# Side-chain substitutions in a minibinder against an actinomycete decarboxylase

Target sequence: MPDTLTALDAFNARPPDEAERDLVACCACRAFAAKVAGLRPYRGLGELLAAADAAVRELEWSGVLEALSAHPRIGERAAGSGTEATWSRQEQSGAGDAPRAALAGGNRAYEQRFGHVYLVCATGLSGAELLAKLTSRLRNDEETERDIVRAELAAITRVRLRKLMGEDR

Starting binder sequence: MTKEEKEEFIEDVKGDLALFKHMIEQEPEEDEEYPVRFYLGDEDDDLENYLENRSYRKIKASKFEAVYKALEKLLDKLEQ

Modelled complex:
């Protein structure tokens, strides 16, 4: 029977501090981690994903910036052996096709304009698509770009929660 | 300027050059503005002056070719 103790059951049963550490690997913001851990137990992955999406959407901008500080630039390889670094490298696996120099220039232009890293959910995107999104987003006003950043952060968080729960290993 | 500072600047110029090449290839409308790093000056011989005069500004797509050519000249000078 494939219904042994699920990763979700284990997550629901974890001590709060351990659950929060798991969640920080999905979205590096303490307010996010505390909120989602505090709403346990979850009846299924769908309920967990919905709670996480809501929690990201509700973050003050300072919480979004906290999460962003843990993200490497697109085209830069995350160092280390930890869960977050491993997931970051996997998520950027398609970026090796991108013109490296153009992404470097684009990251600098984006950071100079907006004051934070260019955040994009890279899963399933080619380097050319990542660069095209970057240059398009450079033209956004700040309010529009903040909305997109929240959406991208939510998408990354969803991918990582699925990995935490064993779906995309 | 230190050797390390010059090498970083060369990499920055290469990145900017590549970005402008990409943007030109996207065939943007001529009046579209992009907020990108831009180099001021007359292609001065003094590299330190180039570093001090770099600025961020909005640049219309109609100017991309001119900026690209200026960056090429700067890179050639830096790598001599």
């Amino acid at each position: 029977m494939p219904d042994t103790l699920t990763a979700l059951d284990a997550f629901n049963a974890r001590p709060p501090d351990e659950a929060e550490r798991d969640l920080v690997a999905c979205c590096a913001c303490r307010a996010f981690a505390a909120k989602v851990a505090g709403l346990r137990p979850y009846r299924g992955l769908g309920e967990l994903l919905a709670a996480a999406d809501a929690a990201v959407r509700e973050l003050e901008w300072s919480g979004v910036l906290e999460a962003l500080s843990a993200h490497p630039r697109i085209g830069e390889r995350a160092a280390g052996s930890g869960t977050e670094a491993t997931w970051s490298r996997q998520e950027q696996s398609g970026a090796g096709d991108a013109p490296r120099a153009a992404l470097a220039g684009g990251n600098r232009a984006y950071e100079q304009r907006f004051g934070h890293v260019y955040l994009v959910c890279a899963t399933g995107l080619s380097g050319a698509e990542l660069l095209a999104k970057l240059t398009s987003r450079l033209r956004n006003d700040e309010e529009t770009e903040r909305d997109i950043v929240r959406a991208e952060l939510a998408a990354i968080t969803r991918v990582r929660l699925r990995k935490l729960m064993g779906e995309d290993r | 300027m230190t050797k390390e500072e010059k090498e970083e600047f060369i990499e920055d110029v290469k990145g900017d050059l590549a970005l402008f090449k990409h943007m030109i290839e996207q065939e943007p409308e001529e009046d579209e503005e992009y907020p990108v790093r831009f180099y001021l000056g007359d292609e001065d011989d003094d590299l330190e002056n180039y570093l001090e005069n770099r600025s961020y500004r909005k640049i219309k797509a109609s100017k991309f070719e001119a900026v690209y050519k200026a960056l090429e000249k700067l890179l050639d000078k830096l790598e001599q």

The target was 2-oxo-4-hydroxy-4-carboxy-5-ureidoimidazoline decarboxylase from Actinomycetes, and the largely helical site combined small and nonpolar residues with several arginines. From the first helix of the 80-residue binder, Ala18 rested on target Ala101 and Ala102, Leu19 on target Gly106, and His22 on target Leu131, while Asp12 and Asp16 formed salt bridges with target Arg108. Further along the binder, Glu32 and Tyr34 engaged target Arg139, Pro35 met target Arg113 and Leu138, and Tyr56 lay against target Gln112 and Arg113.

All structures and effects on binding reported here came from computation, not experiment. Each design was built on the best one so far, called the current lead, and compared with it.

## 1. A18F

Predicted binding by the A18F variant trailed far behind that of the starting design, which remained the lead. The methyl group of binder Ala18 had fitted against target Ala101 and Ala102, whereas with phenylalanine no reliable complex could be modelled. The helices probably approached too closely here to admit an aromatic ring.

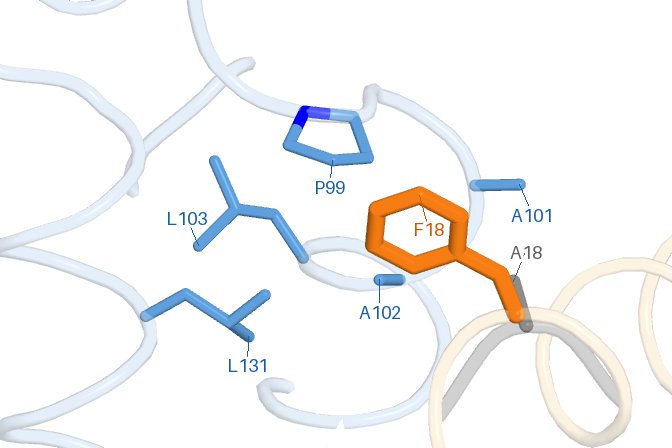
A18F overlaid on the earlier pose, with the old side chain in gray, the new one in orange and target residues, including Ala101 and Ala102, in blue. Each close-up shows one of several predicted models, with close polar atoms joined by dashes; the description keeps to bonds found in a majority of the models.

## 2. H22Y

In terms of computed binding, H22Y was an improvement over the current lead and was carried forward. Binder His22, in the first helix, had touched target Leu131; tyrosine kept that contact and also reached target Thr135. The larger ring presumably covered more of this uncharged helical surface.

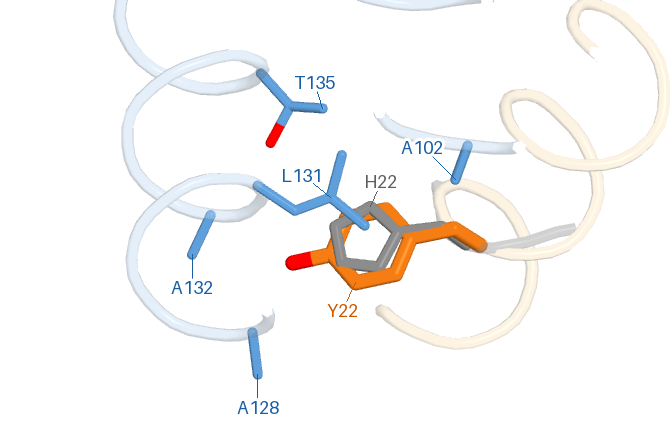
H22Y beside target Ala128, Leu131, Ala132 and Thr135.

## 3. Y34D and P35Y

For binding to the target, Y34D/P35Y was predicted to be harmful, and the pair was dropped. On the binder's first strand, Asp34 added a salt bridge to the packing that Tyr34 had made with target Arg139. Tyr35 hydrogen-bonded to target Arg113 but lost proline's contact with target Leu138. The new polar interactions may not have repaid the lost nonpolar packing, although this design could not separate the two substitutions.

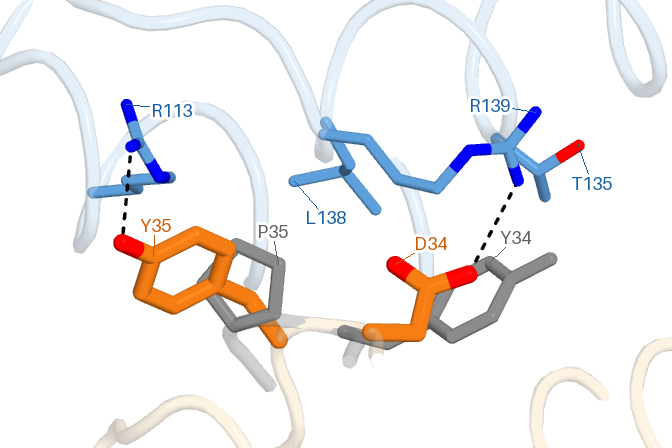
Y34D and P35Y with target Arg113, Thr135, Leu138 and Arg139.

## 4. D12Y and D16V

Against the current lead, the D12Y/D16V variant lost on modelled affinity and was not retained. In the first helix, binder Tyr12 still lay against target Arg108 and gained packing and a hydrogen bond with target Gln112, but the Asp12 salt bridge was gone. Binder position 16 only grazed target Gly105 in both the lead and the variant. Removing both carboxylates near an arginine plausibly cost more than the new contacts supplied.

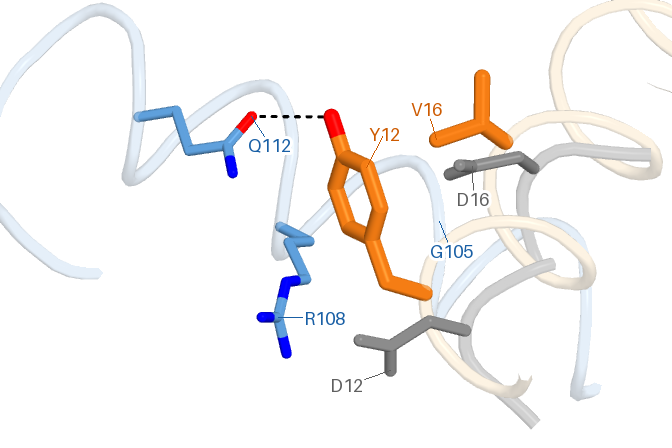
D12Y and D16V with target Gly105, Arg108 and Gln112.

## 5. D12L and E32G

Computed binding by the D12L/E32G variant fell far short of that of the current lead, which was kept. Binder Asp12 and the loop residue Glu32 had formed salt bridges with target Arg108 and Arg139, respectively, and the variant could not be placed with confidence. Neither replacement can form an ion pair, a likely explanation, though their separate contributions were unresolved.

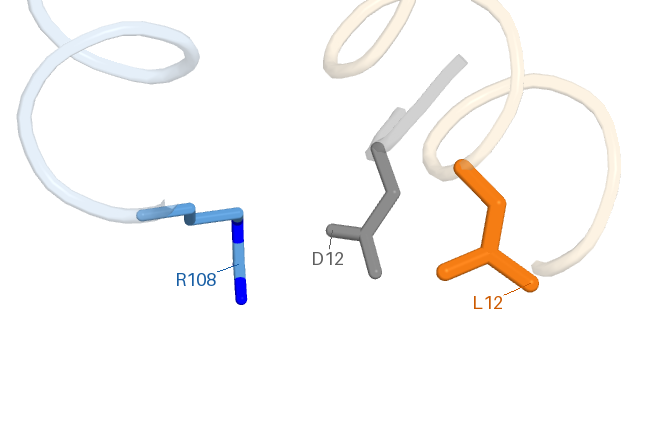
D12L overlaid on the earlier pose near target Arg108.

## 6. E32R

In terms of predicted binding, E32R was a step backward from the current lead and was set aside. The binder loop residue still touched target Arg139, but a salt bridge had become a pairing of positive charges. The resulting repulsion presumably outweighed a new contact between binder Arg37 and target Ala109.

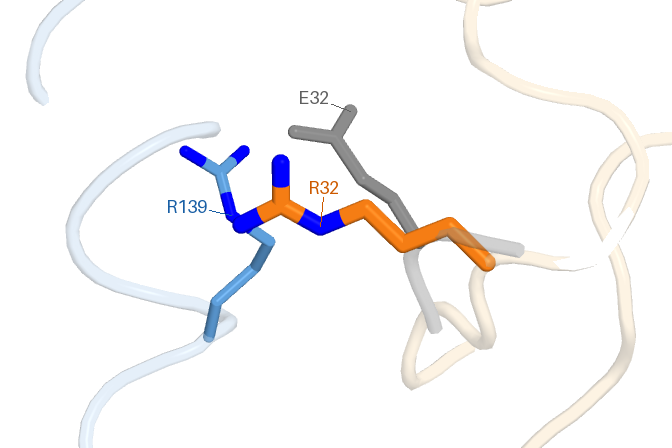
E32R beside target Arg139.

## 7. D12N, A18F and E33N

For modelled binding, D12N/A18F/E33N was very harmful, and none of the three was kept. Binder Asp12 had paired with target Arg108, Ala18 had fitted against target Ala101 and Ala102, and the strand residue Glu33 had only brushed target Arg139. The variant yielded no dependable binding geometry. A18F had behaved similarly alone and could have sufficed, leaving the effects of the asparagines unknown.

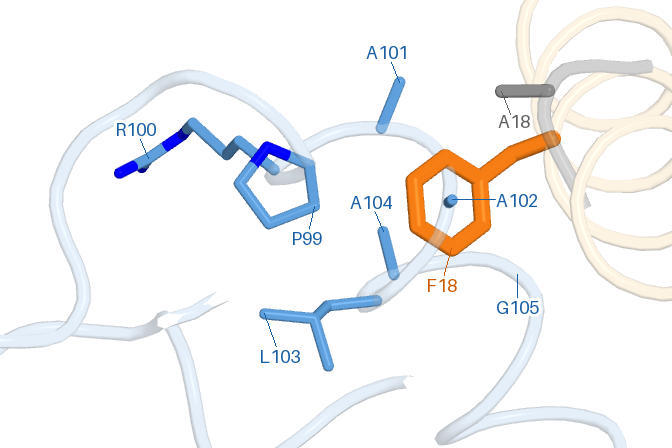
A18F overlaid on the earlier pose along target Pro99 to Gly105.

## 8. D16Q, Y34I and Y56K

Against the current lead, the D16Q/Y34I/Y56K variant roughly tied on expected affinity and did not replace it. Binder Gln16, like the aspartate, scarcely reached target Gly105. Ile34 lay against target Leu138, whereas Tyr34 had met target Arg139, and Lys56 lost the loop tyrosine's hydrogen bond and packing with target Arg113. Either each change mattered little or their effects cancelled.

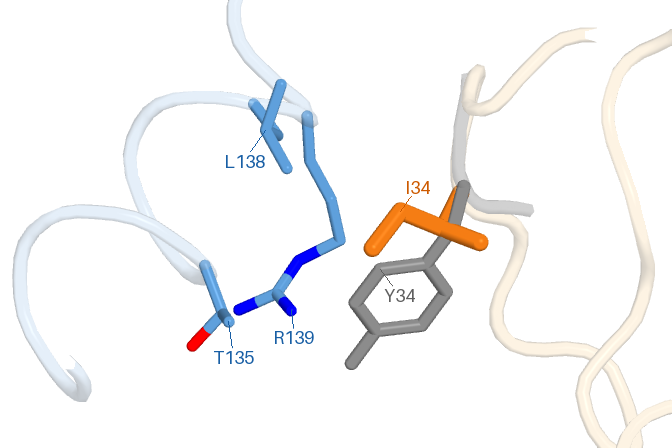
Y34I with target Thr135, Leu138 and Arg139.

## 9. Y22S, Y34A and P35Y

Predicted binding by the Y22S/Y34A/P35Y variant lagged far behind that of the current lead, and it was discarded. Binder Tyr22 had covered target Leu131 and Thr135, Tyr34 target Arg139, and Pro35 target Arg113 and Leu138. No trustworthy arrangement emerged for the variant. Truncating two tyrosines probably removed considerable packing surface, but no single substitution could be blamed.

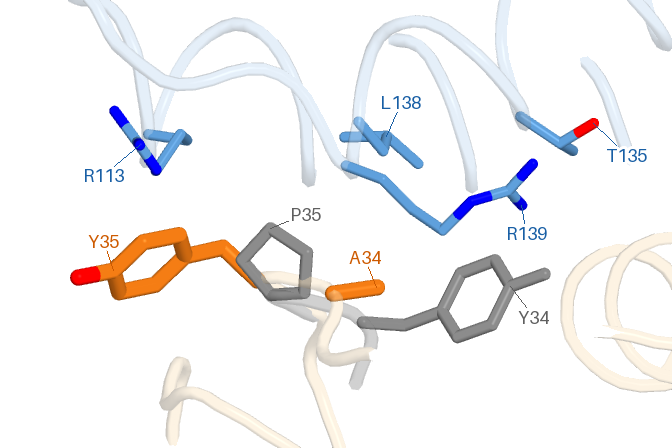
Y34A and P35Y with target Arg113, Thr135, Leu138 and Arg139.

## 10. L19H and Y34E

In terms of modelled binding, L19H/Y34E was a setback, and the current lead stood. Binder Leu19 had lain over target Gly105 and Gly106, and Tyr34 against target Arg139. The variant docked differently, with His19 hydrogen-bonding to target Asp53 and Arg57 and Glu34 forming a salt bridge with that same arginine. The shift suggested that these more polar residues, taken together, suited the original site less well.

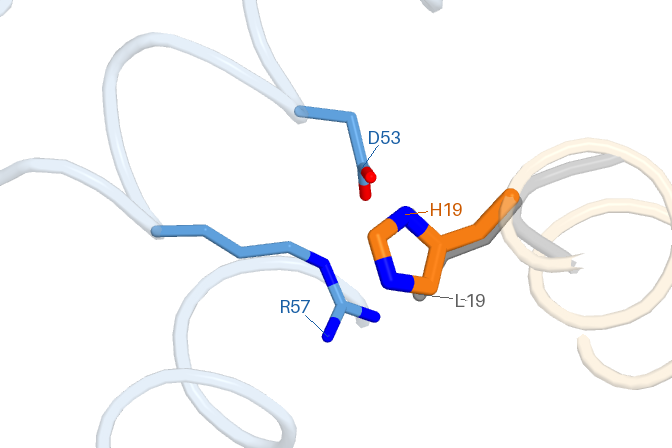
L19H near target Asp53 and Arg57, with the old binder overlaid on the new pose.

## 11. E8K, K63E and E65K

For binding to the target, E8K/K63E/E65K was predicted to be beneficial, and all three joined H22Y in the lead. Binder position 8 lay in the first helix and positions 63 and 65 in the second. None touched the target consistently before or after, so contacts did not explain the gain. Altered surface charge may have acted indirectly.

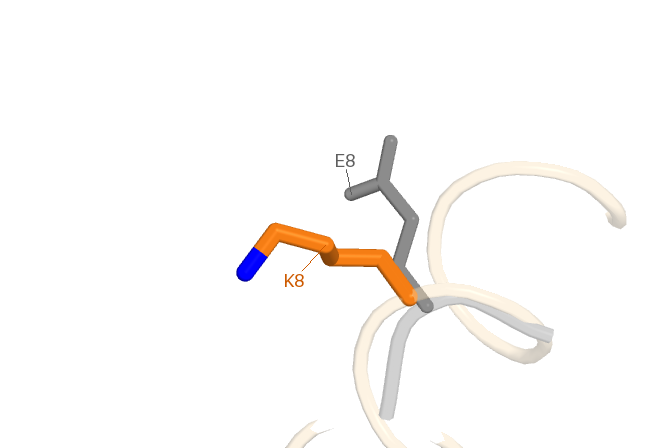
E8K on the binder, with no target residue near enough to be drawn.

## 12. D16W and Y34W

Against the current lead, the D16W/Y34W variant lost heavily on computed affinity and was dropped. In this lead, binder Asp16 formed a salt bridge with target Arg108, which Trp16 replaced with packing alone. Trp34 kept the tyrosine's contact with target Arg139 and added target Thr135. The lost charge pair, the bulk of two indoles, or both may have outweighed the added contacts.

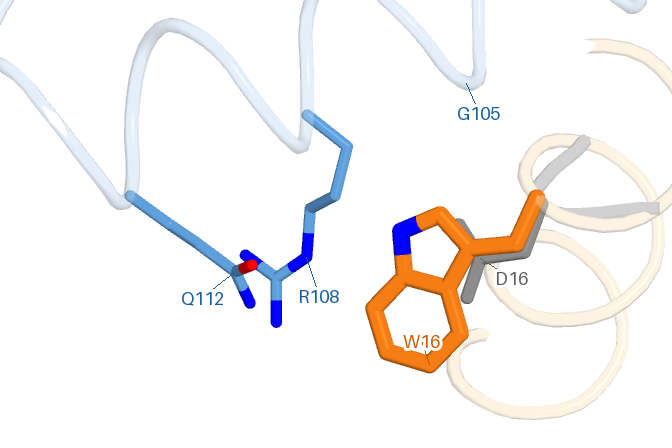
D16W with target Gly105, Arg108 and Gln112.

## 13. P35Y

Predicted binding by the P35Y variant resembled that of the current lead, which stayed in place. Binder Pro35 had rested on target Arg113 and Leu138. Tyr35 touched target Arg113, Arg139 and Asn140 and made a main-chain hydrogen bond with the backbone of target Leu138. Unlike proline, tyrosine has an amide hydrogen to donate, yet the new interactions brought no clear advantage.

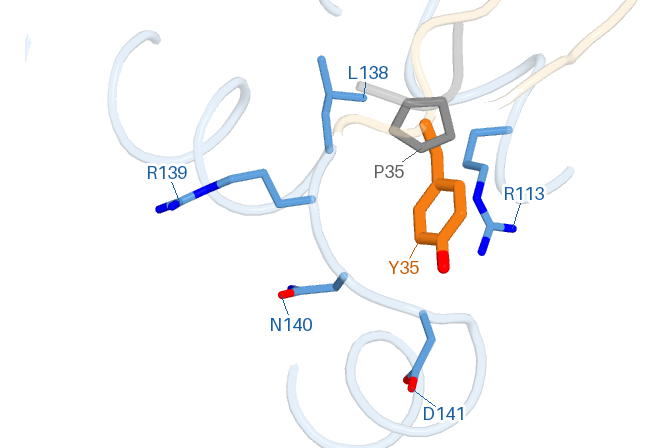
P35Y with target Arg113, Leu138, Arg139 and Asn140.

## 14. P35Y and L51P

In terms of expected binding, P35Y/L51P improved on the current lead, and both substitutions were carried forward. Binder Tyr35 again exchanged proline's packing on target Leu138 for a backbone hydrogen bond and lay against target Arg113 and Arg139. Binder Arg37 gained contacts with target Ala109 and, despite their shared charge, target Arg108. Binder loop position 51 made no persistent target contact as either residue. Comparison with design 13 implicated L51P, at least alongside Tyr35, perhaps through a stiffer loop.

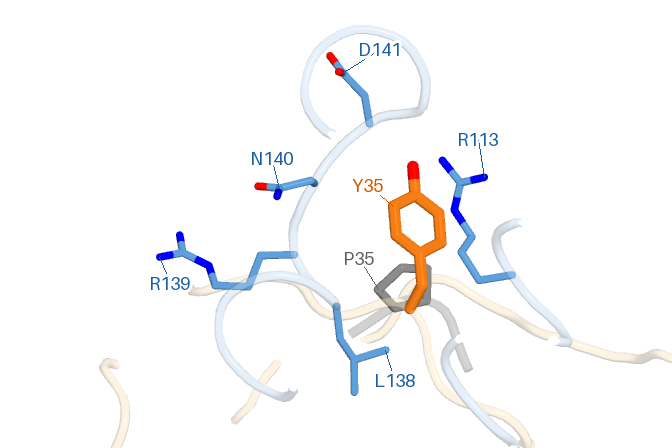
P35Y in the P35Y/L51P variant, near target Arg113, Leu138, Arg139 and Asn140.

## 15. K8Y and D12E

Against the current lead, the K8Y/D12E variant was about level on predicted affinity and was not adopted. Binder Lys8 sat near the like-charged target Arg108 in this lead, whereas Tyr8 made no lasting contact. Glu12 kept the aspartate's packing and backbone hydrogen bond with target Arg108 but lost its salt bridge. Relief of a repulsion may have offset the loss of an attraction.

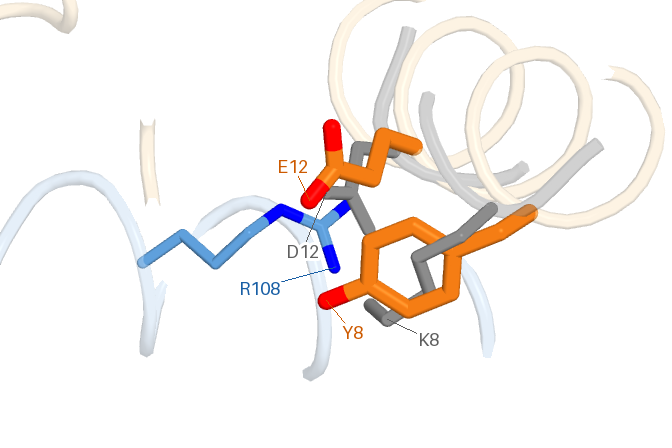
K8Y and D12E beside target Arg108.

## The resulting design and the target's preferences

Design 14 was the best overall, carrying E8K, H22Y, P35Y, L51P, K63E and E65K. It was predicted to bind far better than the starting design, with a confidently modelled interface.

Final binder sequence: MTKEEKEKFIEDVKGDLALFKYMIEQEPEEDEEYYVRFYLGDEDDDLENYPENRSYRKIKASEFKAVYKALEKLLDKLEQ

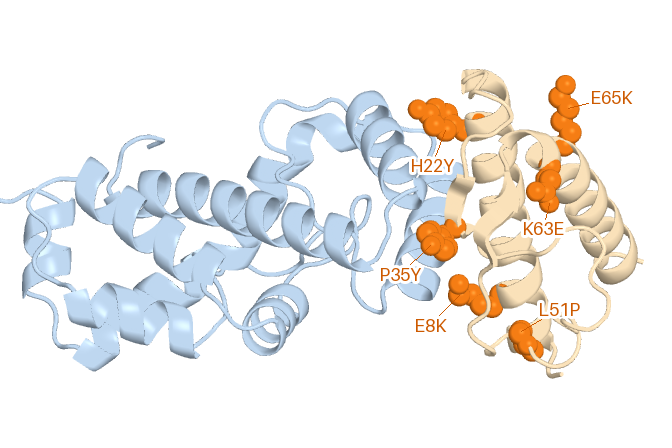
The final complex, with the target in pale blue, the binder in pale orange and the side chains that differ from the start as orange spheres.

Along the binder's first helix, the predictions favored small Ala18 against target Ala101 and Ala102, nonpolar Leu19 over target Gly105 and Gly106, and aromatic Tyr22 on target Leu131 and Thr135. They also favored acidic partners for the arginines, with binder Asp12 and Asp16 facing target Arg108 and binder Glu32 facing target Arg139. Single substitutions supported the preferences at positions 18, 22 and 32, while the others rested on combined changes.

On the binder's strand, tyrosine at position 34 was retained and isoleucine was tolerated in one combination. Tyr35, bonded through its backbone to target Leu138, was favored only together with Pro51, which, like the three charge reversals, suggested that residues outside the main contacts also deserve attention. The predictions argued against a bulky ring at position 18, a positive charge at position 32, and combinations that stripped away the carboxylates or the packing side chains, even when new contacts appeared in their place.